How can a binder cover a surface where oily side chains lie among charged groups and exposed backbone? Burying the former is usually favorable, while taking water from the latter has a cost. Here an 81-residue minibinder faces that problem on a bacterial peptidase A2 domain-containing protein.

Target: MIVIPYTILPGKPKPVHLPFARIKLNYKKTHKMTPVPVTALIDSGADVCFCNDMIGTWLGIKFKKDGSEKQFRTANKTKFNAIPFTVTLIAYGKTYDCKFYFTDVLPRHTPIILGQVGFFDHFKITFDYSKNEITLI

Starting binder: DAIDLSAFRKEMVQTFYEFVAELAKSVKNPKKRRQLASITTKLYNIAQAPMVTDKLYQEAKKLFLRAVKILNEAEEEARAQ

A model of the two together, with the target as the first chain:
């Protein structure tokens, strides 16, 4: 059982508390790993996991215009494209292969979004905003 | 309450800074060390700016890519020795 606090970011009229995790990614094909933990939003409203493409570039992922792109929509119906790659997710005592959708467009989000397929299907997550606590099992 | 787009960009630039700063620790070439130190300083300053505009964010992306190139060259030099 891991307990982490919400992260505070600037907002109006007051700071916003966000459910941020710190995770690492490894790309097996290149044997490259993120050299430090990366900030990721735990987002039950995301169907899948997303990652900023610059992190993918560091991992040695070669993005191709070969039709592997998938189109997604945000809650406000803005469209964006993302390219799937399987990477190893290393988080809170667990290590497993996980499909991430890489994009240069992550509106209102951090470097990584941890969604339902890839994160919520591997952790029992409790959001206790009143205690400023997120529990991961 | 709403997340400021600048705060989102700050998280991305902070990530770029942390990557380059960590990886630069193992670079032995003095010229490349100076280049990476300059890049990490610039990335840190962008991340700490009162407002990270799109222009500043695009500059941070260019700095990160330049650092990745320098880091790859330094790795190749180390293997040749």
């Amino acid at each position: 059982m891991i307990v982490i606090p919400y992260t505070i970011l600037p907002g109006k009229p007051k700071p916003v508390h966000l459910p941020f995790a710190r995770i690492k990614l490894n790309y097996k094909k290149t044997h490259k790993m993120t050299p430090v933990p990366v900030t990721a939003l735990i987002d039950s409203g995301a169907d899948v996991c997303f990652c900023n493409d610059m992190i993918g570039t560091w991992l040695g992922i070669k993005f191709k215009k070969d039709g592997s792109e998938k189109q997604f929509r945000t809650a406000n119906k803005t469209k964006f494209n993302a390219i799937p790659f399987t990477v190893t997710l290393i988080a809170y005592g667990k290590t497993y292969d996980c499909k991430f959708y890489f994009t240069d467009v992550l509106p209102r989000h951090t470097p990584i979004i941890l969604g339902q397929v890839g994160f919520f299907d591997h952790f029992k997550i409790t959001f206790d905003y009143s205690k400023n606590e997120i529990t991961l099992i | 309450d709403a997340i400021d787009l600048s705060a989102f960009r700050k998280e991305m630039v902070q990530t770029f800074y942390e990557f380059v700063a960590e990886l630069a620790k193992s670079v032995k070439n003095p010229k490349k060390r100076r280049q990476l130190a300059s890049i990490t300083t610039k990335l840190y300053n962008i991340a700490q700016a009162p407002m990270v505009t799109d222009k500043l964010y695009q500059e941070a992306k260019k700095l990160f890519l330049r650092a990745v190139k320098i880091l790859n060259e330094a790795e190749e030099e180390a293997r040749a020795q």

All structures and binding effects here are computed, with nothing measured. Each mutant is built on the baseline, the best design so far, and replaces it only if predicted to bind better. Residues are the binder's unless assigned to the target.

## Mutant 1

Does E22F disrupt association with the target? No, predicted association is about the same. On helix 1, glutamate and phenylalanine both rest against target P35 and V36, so the ring seems to add little. E22 stays.

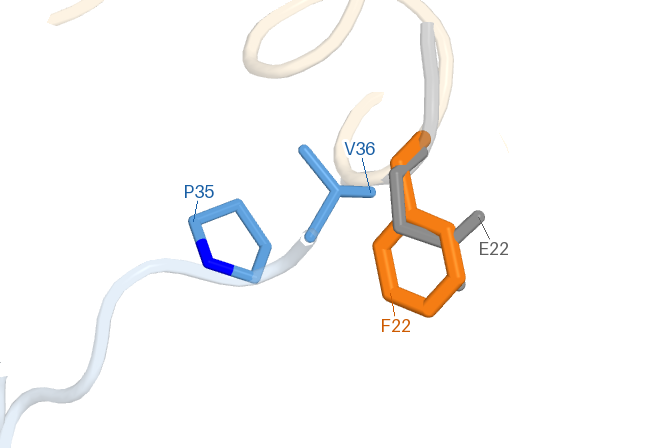
E22F beside target P35 and V36, with the old side chain gray, the new one orange and target residues blue. The close-ups each come from a single predicted structure, whose polar contacts are dashed; the discussion ignores those that don't recur across predictions.

## Mutant 2

Would I regret ordering A2Y+F64M? Probably; predicted binding gets worse. Position 2 on helix 1 only grazes the target either way. On helix 3, F64 contacts target M54 and W58, whereas methionine keeps only M54. Losing that aromatic pairing may be the cost, but neither mutation is tested alone.

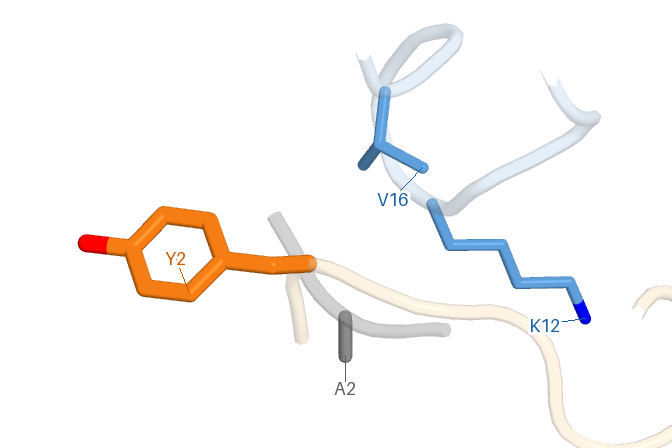
A2Y with target K12 and V16.

## Mutant 3

Would F16Y bind any differently from the baseline? Yes, it is expected to bind more weakly. Either ring on helix 1 lies against target M54, so the contacts do not explain the drop.

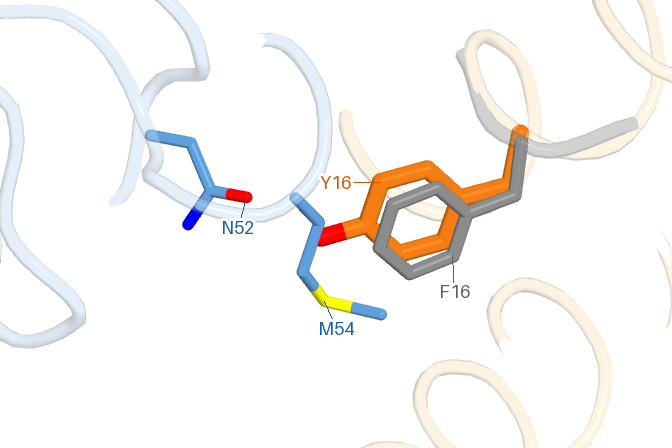
F16Y with target N52 and M54.

## Mutant 4

Does F19N disrupt association? Yes, severely, in the prediction. From helix 1, F19 spans target T34, P35, V36, V38 and W58. Asparagine keeps only target P35 and V36, hydrogen bonding to the latter's backbone. That bond apparently cannot replace a broad nonpolar face.

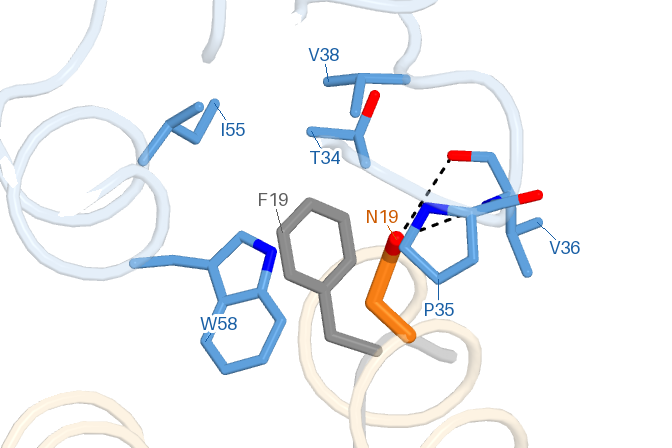
F19N with target T34, P35, V36, V38 and W58.

## Mutant 5

Is F8S+K61L an order I'd regret? Probably; modelled binding weakens. On helix 1, F8 lies against target R108 and T110, while serine hydrogen bonds to the target's R108 backbone and touches its H109. On helix 3, L61 firms up lysine's glancing contact with target M54. Losing the ring may outweigh these gains, though the effects cannot be separated.

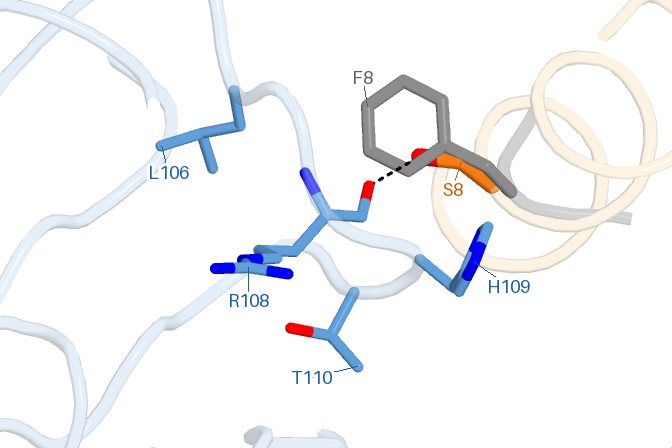
F8S with target R108, H109 and T110.

## Mutant 6

Would A2D+Q48N change how the binder holds the target? Yes, it is predicted to hold more strongly. A2 brushes target G11, K12 and V16, while aspartate has no lasting contact. Position 48, on helix 2, has none before or after. Elsewhere, I3 trades target L18 for target K12, and F8 leaves target T110. These shifts do not clearly explain the gain. Both mutations enter the baseline.

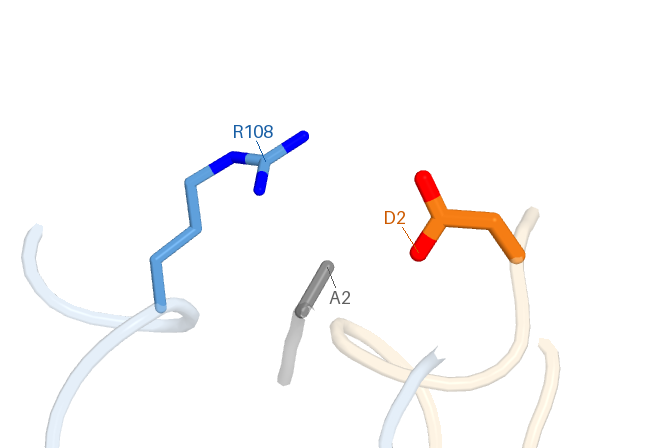
A2D with target R108, the old binder overlaid on the new pose.

## Mutant 7

Does E11I+R33S disrupt association? No, computed association is promoted. On helix 1, E11 touches only target F20, while isoleucine nestles among target L9, F20, T39 and P111. This largely nonpolar patch plausibly prefers a hydrocarbon to a carboxylate. Position 33 on helix 2 has no stable target contact either way, though it could contribute indirectly. Both mutations are carried forward.

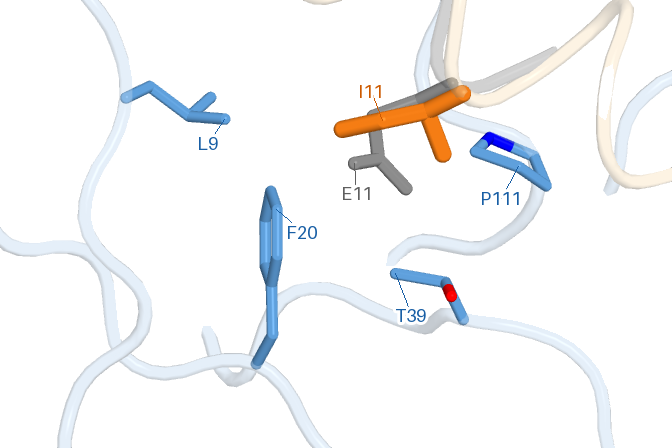
E11I with target L9, F20, T39 and P111.

## Mutant 8

Would I regret ordering I3W+F19N? Probably; predicted binding is far worse. On helix 1, I3 grazes target P10, and tryptophan finds no steady partner. N19 retains target P35 and bonds to the target's V36 backbone, but gives up the ring's other packing. Since F19N is very damaging alone, it likely accounts for much of this loss.

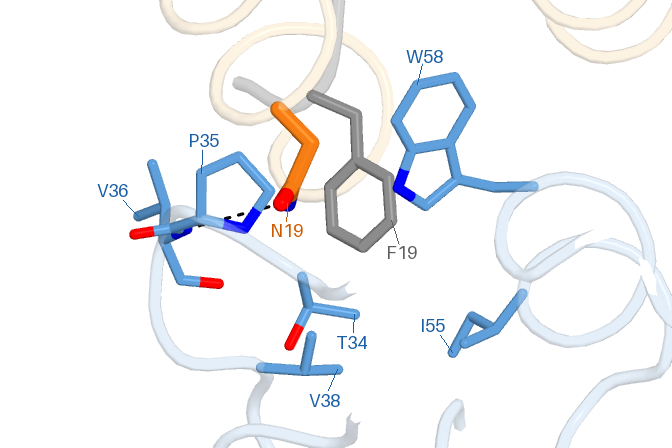
F19N with target P35, V36, V38, I55 and W58.

## Mutant 9

Would I11Y bind differently from the baseline? Yes, far more weakly, by prediction. Tyrosine keeps isoleucine's contacts with target L9, F20 and T39 but loses target P111. Its long, rigid ring and polar tip may fit poorly where a compact branched chain sits well.

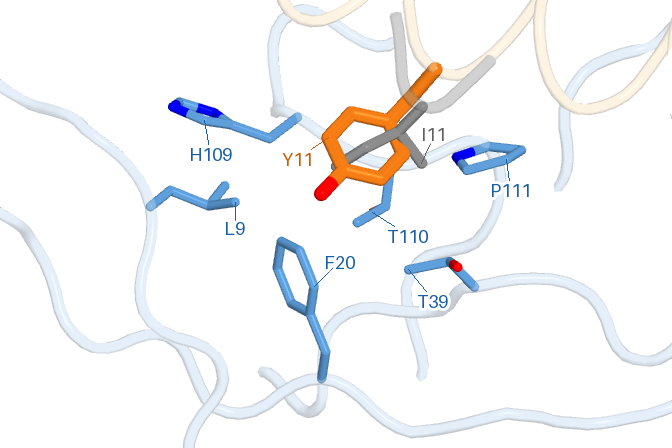
I11Y with target L9, F20, T39 and P111.

## Mutant 10

Does F8G+L65F disrupt association? Yes, modelled association suffers. In this baseline F8 contacts target L9, L18, F20 and R108, whereas glycine merely skims target R108 and H109 and may loosen the helix. On helix 3, L65 rests on target M54, which phenylalanine hardly meets. Either mutation could be responsible.

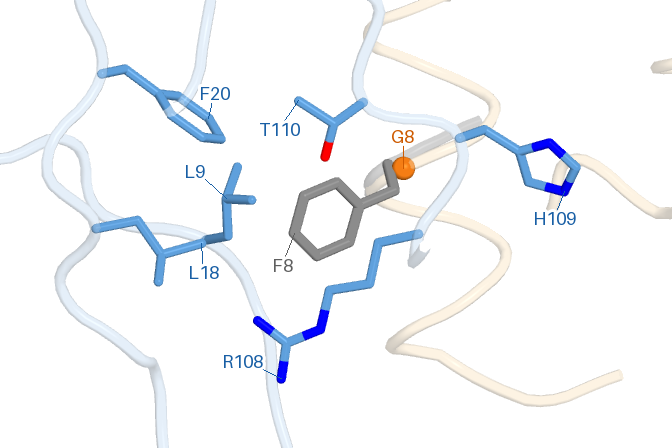
F8G with target L9, L18, F20, R108 and H109.

## Mutant 11

Is F19Y+F64D something I'd regret ordering? Probably; computed binding declines. Y19 keeps target P35 and W58 but loses target T34, V36 and V38. D64 preserves the contact with target M54 and adds packing and a hydrogen bond to target W58. Reduced coverage at 19 or partial burial of a charge at 64 could outweigh that bond.

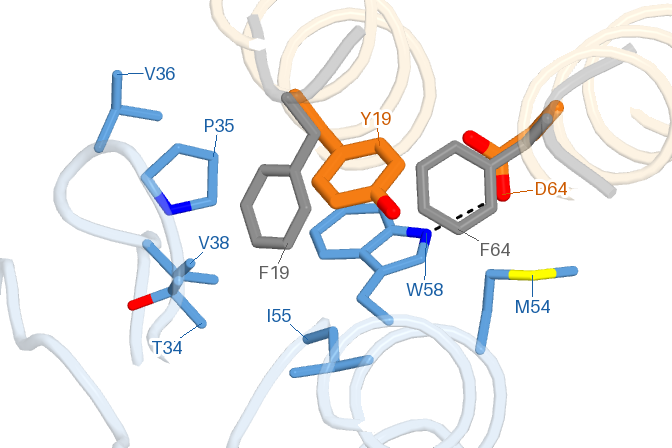
F19Y+F64D with target P35, V36, V38, M54 and W58.

## Mutant 12

Would I11K alter binding? Yes, it is expected to weaken it. Lysine still reaches target L9, F20 and T39 but, like tyrosine, misses target P111. E18 also loses its salt bridge to target R22. A flexible, charged chain seems a poorer match for this patch than isoleucine.

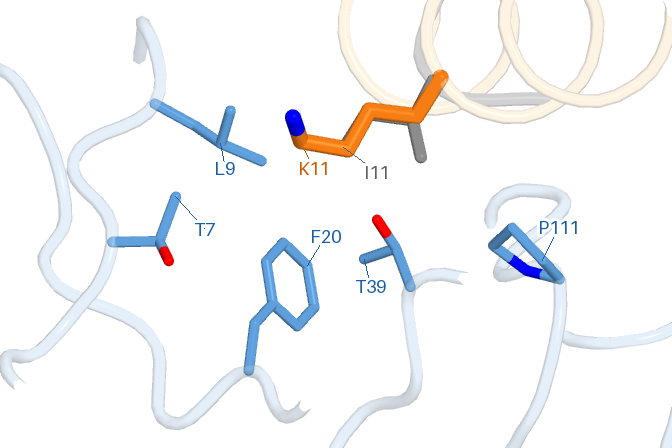
I11K with target T7, L9, F20, T39 and P111.

## Mutant 13

Does E22D disrupt association? Yes, according to the prediction. The shorter acid keeps target P35 but loses target V36, and the salt bridge from E18 to target R22 disappears. Since phenylalanine keeps both packing partners and is tolerated, reach may matter more than charge here.

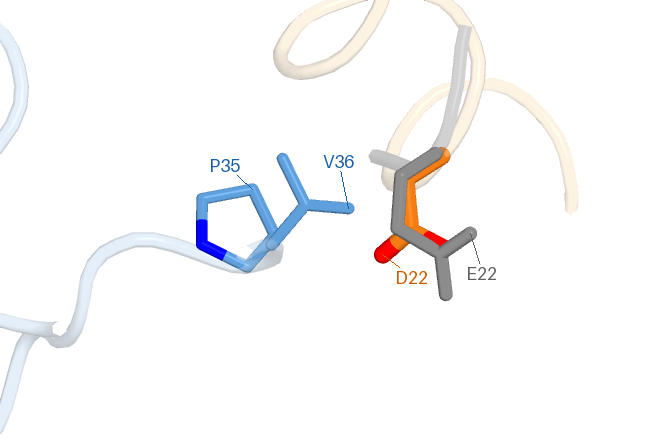
E22D with target P35 and V36.

## Mutant 14

Would I regret ordering D4L? No, it improves predicted binding. Early in helix 1, D4 only brushes target P10 and G11. Leucine settles against target L9 and V16, probably extending the nonpolar interface. D1 also gains contact with target G11 and K12, hydrogen bonding to the latter's backbone. The gain comes despite E18 losing its salt bridge to target R22, and D4L joins the baseline.

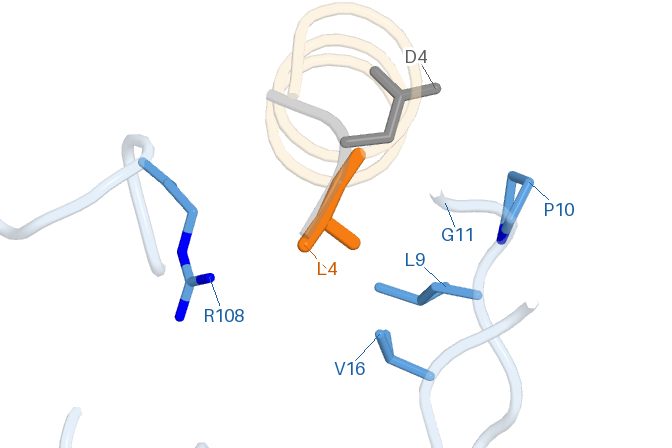
D4L with target L9, P10, G11 and V16.

## Mutant 15

Would F19V+Y57F bind any differently? Yes, modelled binding is weaker. Of F19's partners, the smaller valine retains only target P35. On helix 3, either ring at 57 meets target H109. Lost coverage at 19 is the likelier cause, although neither mutation is isolated and D1 and F8 also shed contacts.

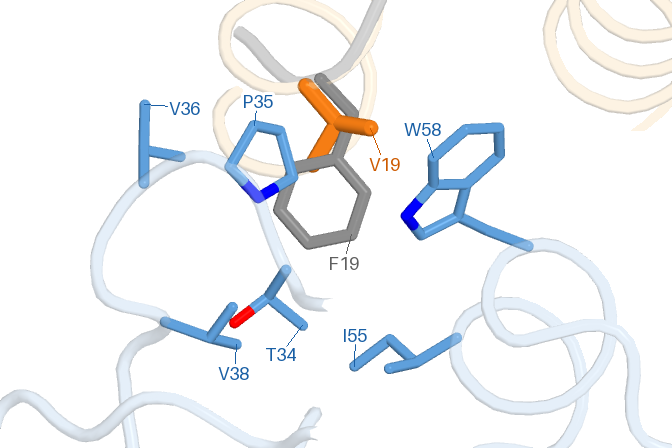
F19V with target T34, P35, V36, V38 and W58.

## Mutant 16

Does F8L disrupt association? No, predicted association is essentially unaffected. Leucine keeps target L9 and R108, loses target L18, F20 and T110, and gains target H109, which L5 now touches too. A sizeable nonpolar side chain may suffice without being aromatic. F8 stays.

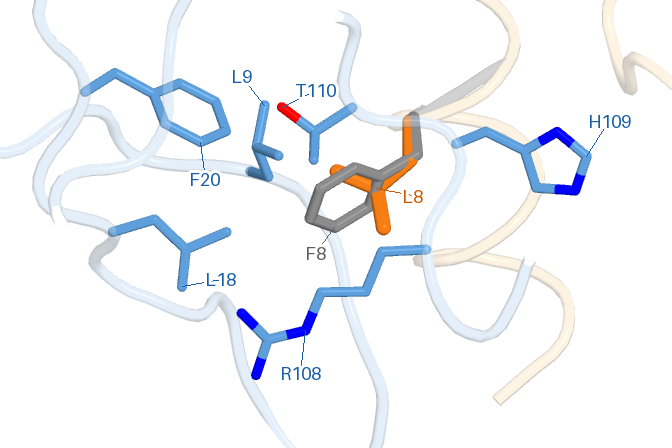
F8L with target L9, L18, F20, R108 and H109.

## What this target wants

The best design overall carries A2D+D4L+E11I+R33S+Q48N and is predicted to bind far better than the start.

Final binder: DDILLSAFRKIMVQTFYEFVAELAKSVKNPKKSRQLASITTKLYNIANAPMVTDKLYQEAKKLFLRAVKILNEAEEEARAQ

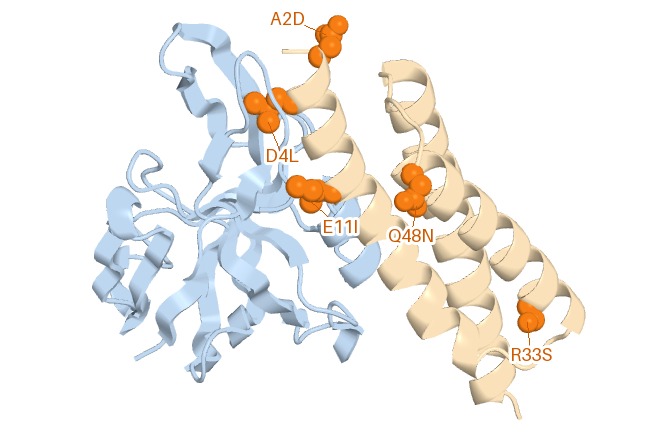
The final complex, with the target pale blue, the binder pale orange and side chains that differ from the start as orange spheres.

The predictions favor a nonpolar face along helix 1. They prefer leucine at 4, against target L9 and V16, and compact, branched isoleucine at 11, among target L9, F20, T39 and P111. Phenylalanine is favored at 16, against target M54, and at 19, where it bridges the target's T34–V36 loop and its W58. Position 8 accepts phenylalanine or leucine, and position 22 accepts glutamate or phenylalanine. Helix 3 adds cover over target M54 and W58, although support for keeping F64 and L65 comes only from paired mutations.

The predictions argue most strongly against asparagine at 19 and tyrosine at 11, and also against lysine at 11, tyrosine at 16 and aspartate at 22. Paired mutations cast doubt on tiny residues at 8 and on valine or tyrosine at 19. Throughout, they favor keeping well-fitted nonpolar packing over trading it for a hydrogen bond.